# A minibinder against a transcriptional regulator from Lactobacillales

The binder covers a surface of this Lactobacillales transcriptional regulator formed by helices, strands and adjoining loops. Tryptophans, tyrosines and aliphatic side chains lie there among polar and charged residues.

Target sequence: MRFKILDTTTTNNFNDPDIQNKLKQLWVQNNKILTQLAEKKRVIACVYYNYISNYKGNYSVALCREDDMDFDFDTMQYNWRIYKVDTADPIGVINTWKKVWDDEEHGIIKRIYGFDYEQYNLNGNDVTIHIAIQ

Starting binder, with three helices: KKSPKEALESLYRAALRALRRAEGDDDDDDDDDDDDDEDEEMLRYFANPKILRAFLAQLQVILEMMENQ

Modelled complex:
Amino acid sequence: MRFKILDTTTTNNFNDPDIQNKLKQLWVQNNKILTQLAEKKRVIACVYYNYISNYKGNYSVALCREDDMDFDFDTMQYNWRIYKVDTADPIGVINTWKKVWDDEEHGIIKRIYGFDYEQYNLNGNDVTIHIAIQ
Amino acid sequence: KKSPKEALESLYRAALRALRRAEGDDDDDDDDDDDDDEDEEMLRYFANPKILRAFLAQLQVILEMMENQ
């Protein structure tokens, strides 16, 4: 699967006085495109990338569409651990990330820190978290 | 002044209120003093509920990544 960046921003986990505005603008400015993708039942990916170290440091986030011809990310680059999100749980996405972090801490997975993504299949309400692993 | 984390938490609450109103929840136990009413209305009017849920989820994930410092 290949993803094209619609828009992106960079976070500073240690001190980012602009984080609220960055994330608001990322989603607000792209709402029309995201809504159109959802109406066409297309995949939307939220990609975490450009990790300086690990998830506790600085990284970038991107809103992406699937595109095989014009892309910035290619999932063929890595091996993946895939976590299915319980979409009946209103905090299912964060609970799934907590599982990822727990698995990493206990050595169950070894993360590459290339890029990782949340895949929203809005046709069936399916959400999966894909973690690049060694 | 609000810390970056407090500012992001405020956005999360505005987005959550927008989602609840978009889904037809009329329970408006508002804290009358919420400065983010403009954010809530903006988010409510333009966002598909599924898109709002994805936004809420990303805010939660990023808030948690900040906390693990």

Every structure and binding effect described here is computed, not measured. Mutations always refer to the binder, while residues with three-letter names are the target's unless assigned to the binder. Each design is made from the current lead, initially the starting binder, and compared with it.

1. With L8I, F46V and I62V, predicted affinity decreases. Position 8, in the first helix, shifts from the target's Leu23 to Ile19 and Gln20, and position 62, in the third, now only grazes Leu23. Loop position 46 loses its backbone hydrogen bond to Asn31. Poorer coverage of hydrophobic Leu23 may contribute.

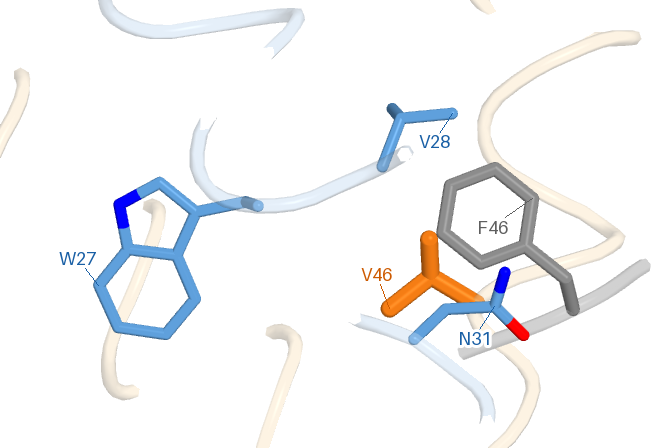
F46V beside Trp27, Val28 and Asn31, with the old side chain gray, the new one orange and target residues blue. Throughout, dashed lines are the polar contacts of just the one model drawn; some don't hold up in repeat predictions, and the text doesn't count them.

2. E38L with N68R is computed to be favorable. In the second helix, leucine 38 rests against Gln20, where glutamate had no lasting contact. At the end of the third, arginine 68 keeps Tyr55, trades Lys56 for Trp101 and forms a salt bridge with Glu105, its long chain suiting aromatic rings beside an acid. Either mutation may account for the gain, and both enter the current lead.

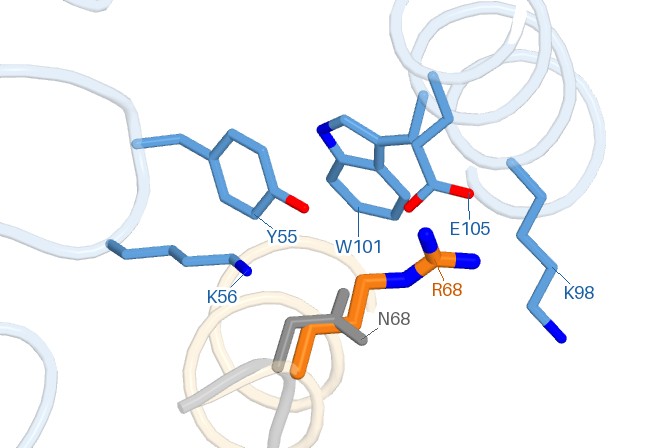
N68R with target Tyr55, Lys56, Trp101 and Glu105.

3. L11D, F55L and R68Y are predicted to be severely damaging. Aspartate 11 hydrogen-bonds to Gln20 but gives up leucine's packing against Lys24, while position 55 still meets Trp27. Tyrosine 68 contacts Lys56 instead of Tyr55 and Trp101 and, being neutral, cannot replace the salt bridge to Glu105.

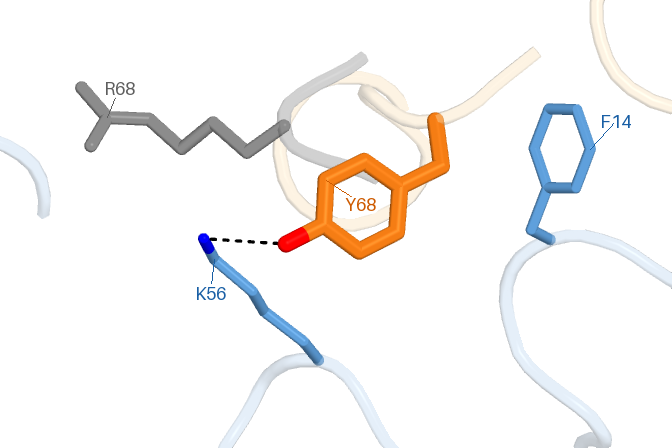
R68Y near target Phe14 and Lys56, with the old binder laid onto the new pose.

4. The design carrying F46W, I51V and M65L is expected to be a weaker binder. Position 46 loses Trp27, and position 51 loses Ala38. In the third helix, leucine 65 gives up Tyr48 and a backbone hydrogen bond to Asn13; flexible methionine may fit this aromatic cluster better.

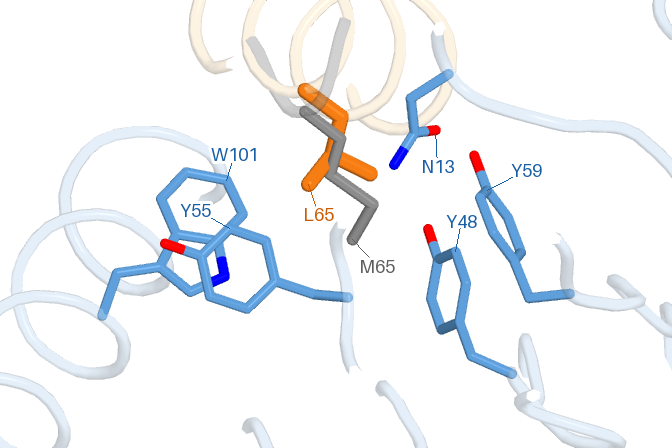
M65L among target Asn13, Tyr48, Tyr55, Tyr59 and Trp101.

5. L11W and E41M together lower predicted affinity. Tryptophan 11 adds Leu23 to its contacts, but methionine 41 abandons both the packing and the salt bridge that glutamate made with Lys24. The lost charge pair may outweigh the added nonpolar surface.

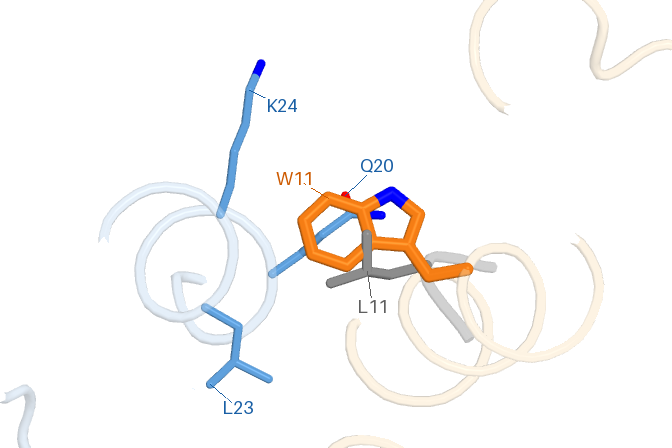
L11W beside target Gln20, Leu23 and Lys24.

6. L11A with E64M is computed to be strongly unfavorable. Alanine 11 no longer reaches Lys24, and methionine 64 keeps Ile94 and Trp101 but leaves Lys98. Both lysines lose a plausible partner: leucine suits a lysine's hydrocarbon stem, and glutamate complements its charge.

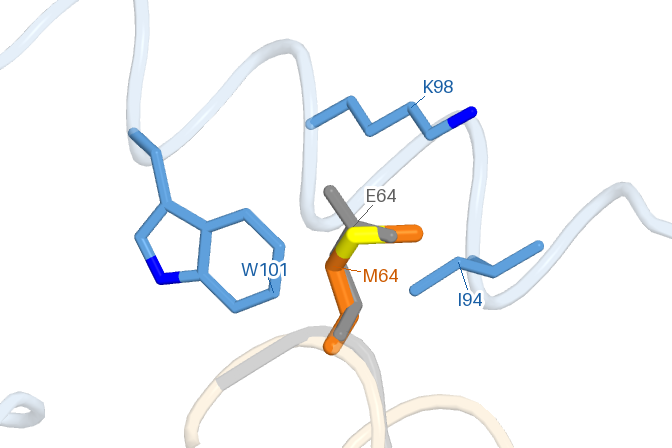
E64M with target Ile94, Lys98 and Trp101.

7. Predicted affinity decreases with F46I, I62A and M65E. Isoleucine 46 loses Trp27, and alanine 62 scarcely reaches Leu23. Glutamate 65 hydrogen-bonds to Trp101 but loses Tyr48 and Tyr59, and placing a charge among these rings probably carries a desolvation cost.

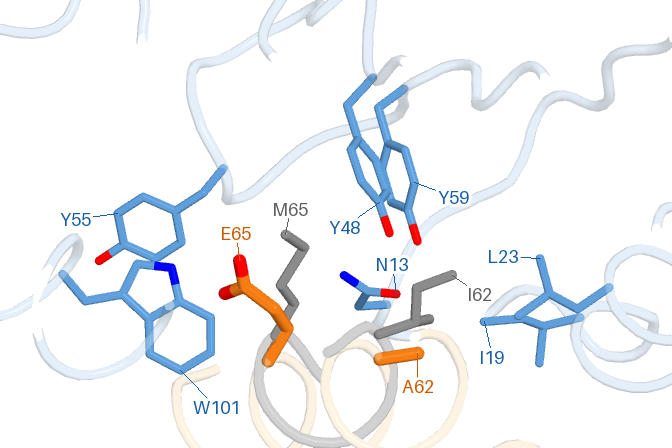
M65E and I62A near target Leu23, Tyr48, Tyr55, Tyr59 and Trp101.

8. N48M, Q58E and R68M are expected to give a much weaker binder. Methionine 48, in a loop, gains Ala38, but methionine 68 forfeits the Glu105 salt bridge. Midway along the third helix, glutamate 58 hydrogen-bonds to Tyr48 instead of Trp27 and lies close to Glu118, which probably repels it.

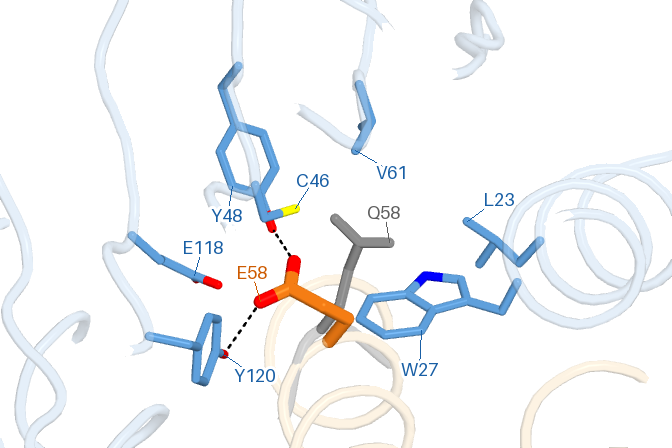
Q58E among target Trp27, Tyr48, Glu118 and Tyr120.

9. With P4K and Y45F, predicted affinity decreases sharply. Lysine 4 adds Phe14 and Ile19 contacts, including a hydrogen bond to the Phe14 backbone, while phenylalanine 45 leaves Val28. The binder's Ala7 loses its backbone hydrogen bond to Gln20 and its Leu8 loses Leu23, suggesting that the first helix is displaced.

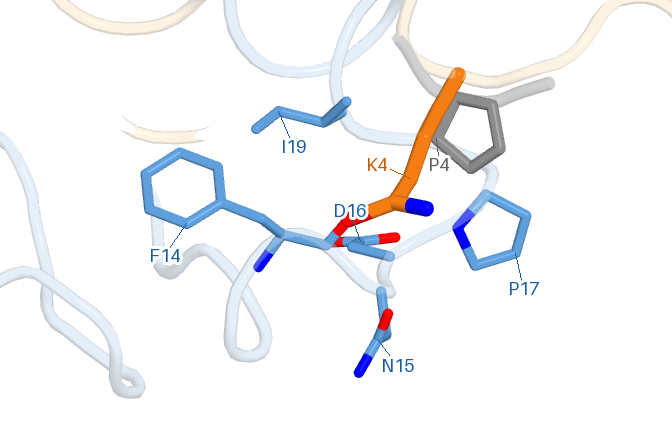
P4K beside target Phe14, Asp16 and Ile19.

10. L8K, L11I and A57R are predicted to be highly damaging. Lysine 8 loses Ile19 and Leu23, a nonpolar patch ill suited to a charge, and the binder's Ala7 parts from Gln20. Isoleucine 11 adds Asn21 and arginine 57 retains Val93, so position 8 is the likeliest cause, though it is not tested alone.

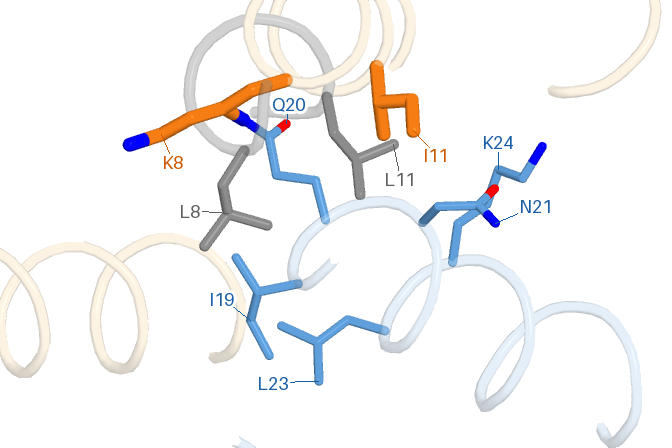
L11I and L8K with target Ile19, Gln20, Asn21, Leu23 and Lys24.

11. E41T with Q58W is predicted to be tolerated, with essentially no change, and is not carried forward. Threonine 41 touches Lys24 without a salt bridge. Tryptophan 58 loses the hydrogen bond to Trp27 but packs against it and the target's Leu23, Leu26, Cys46 and Val61. Broader packing may offset the lost polar interactions.

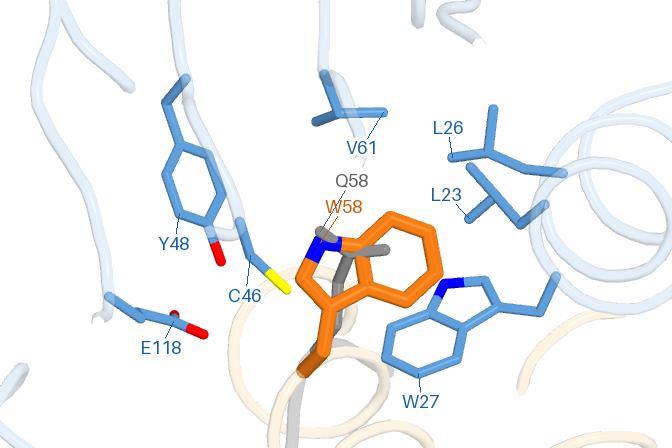
Q58W among target Leu23, Leu26, Trp27, Cys46 and Val61.

12. I51V and A57S leave predicted affinity about the same, and the current lead stands. Valine 51 loses Ala38 but holds Trp27 and Leu34, while serine 57 meets Val93 as alanine did. These small changes in the third helix appear to preserve the packing that matters.

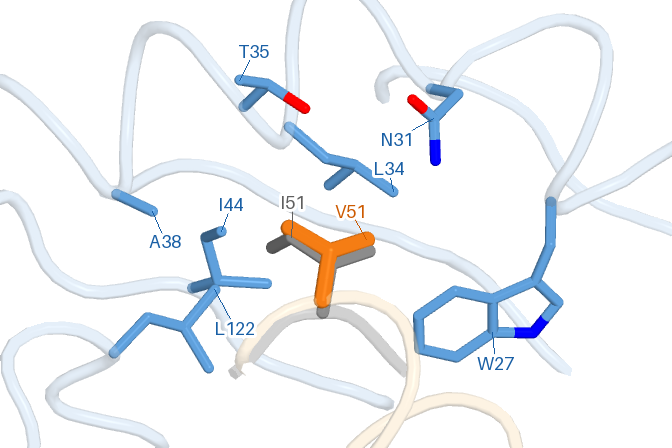
I51V near target Trp27, Leu34 and Ala38.

13. The pair P4Q and L38Y is computed to be unfavorable. Glutamine 4 adds Pro17 and Ile19 to its Asp16 contact, whereas tyrosine 38 loses Gln20 and finds no stable partner. The cost may lie there, or in removing a proline suited to the start of a helix.

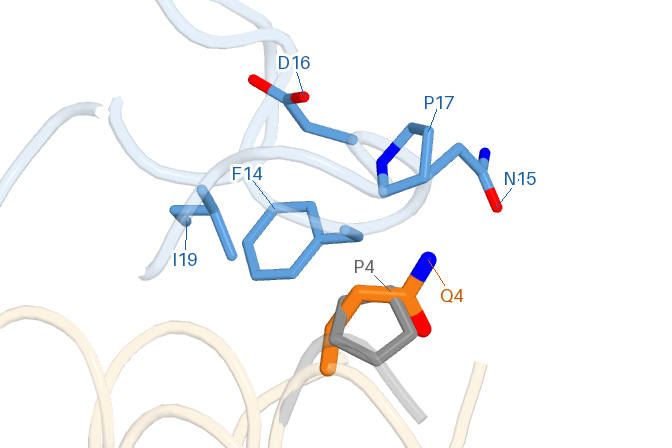
P4Q beside target Asp16, Pro17 and Ile19.

14. L8G, A54G and Q69T greatly decrease predicted affinity. All three shorten side chains, removing close packing with Ile19 and Leu23, with Trp27 and Tyr120, and with Phe14 and Lys56, respectively. Terminal position 69 also loses its hydrogen bond to the Lys56 backbone, and the glycines may destabilize their helices.

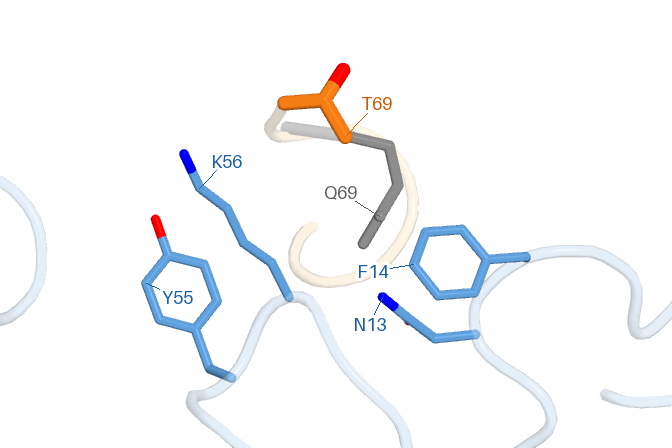
Q69T with target Asn13, Phe14, Tyr55 and Lys56.

15. D39F, Y45V and I62V are predicted to be advantageous, and all three join the current lead. Valine 45, in the second helix, keeps Val28 and adds Asn31. Valine 62 lies against both Ile19 and Leu23, which it only grazed in design 1, so its fit seems to depend on its neighbors. Position 39 has no persistent target contact before or after, leaving any contribution unexplained.

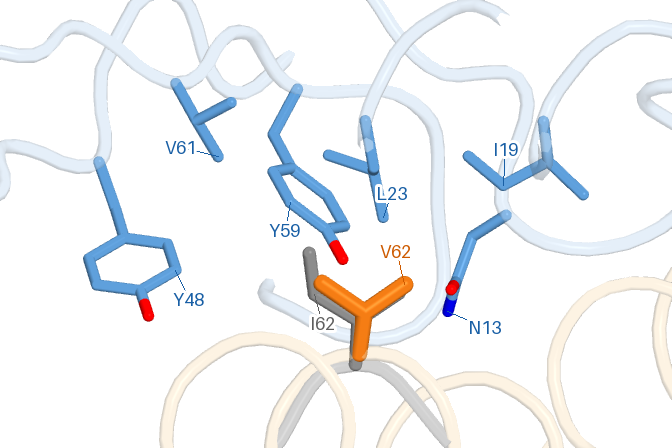
I62V near target Asn13, Ile19, Leu23 and Tyr59.

16. A7Q and Q58H are expected to yield a weaker binder. Glutamine 7 adds hydrogen bonds to the backbone of Pro17 and Gln20, and histidine 58 packs more widely while moving its hydrogen bond from Trp27 to Tyr48. These larger residues may crowd others out: the binder's Pro4, Val61 and Val62 lose the target's Asp16, Tyr48 and Ile19, respectively.

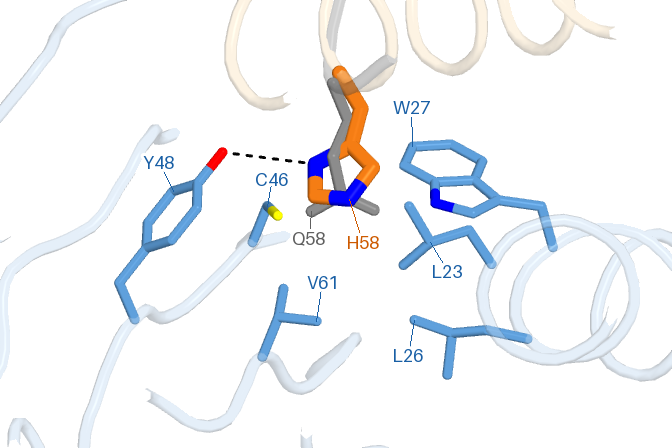
Q58H among target Leu23, Trp27, Tyr48 and Val61.

The best design by prediction is design 15, which differs from the start by E38L, D39F, Y45V, I62V and N68R. Its interface is modelled with confidence.

Final sequence: KKSPKEALESLYRAALRALRRAEGDDDDDDDDDDDDDLFEEMLRVFANPKILRAFLAQLQVVLEMMERQ

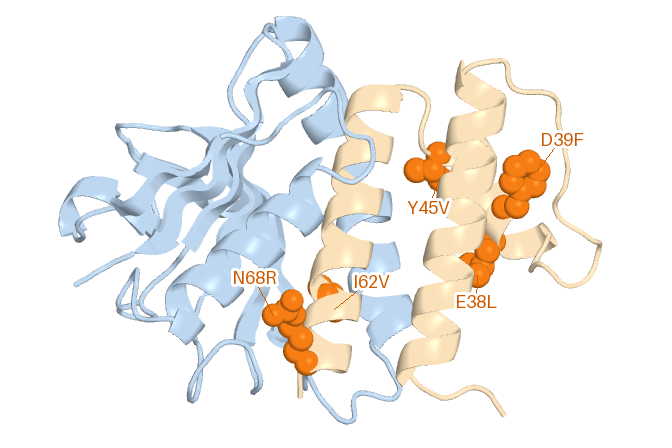
The final complex, with the target pale blue, the binder pale orange and side chains that differ from the start as orange spheres.

The predictions favor a binder whose third helix covers the target's aromatic residues, although every design combines mutations and individual roles remain inferences. Binder Ile51, Ala54, Phe55 and Gln58 surround target Trp27, helped by binder Phe46 in the preceding loop, and binder Met65 lies among target Tyr48, Tyr55, Tyr59 and Trp101. Aliphatic side chains suit position 45 against Val28, and positions 8, 11 and 62 against the helix running through Ile19 and Lys24. Glutamate is favored at 41 and 64, facing Lys24 and Lys98. Long polar side chains suit the end of the chain: arginine at 68 against Tyr55 and Trp101, and glutamine at 69 against Phe14 and Lys56.

The predictions disfavor designs with charge at 8 or 65, an acid at 58 near Glu118, or glycine or alanine in place of larger packing residues. They also give little reward to extra contacts at 4 or 7 that come at the expense of existing ones.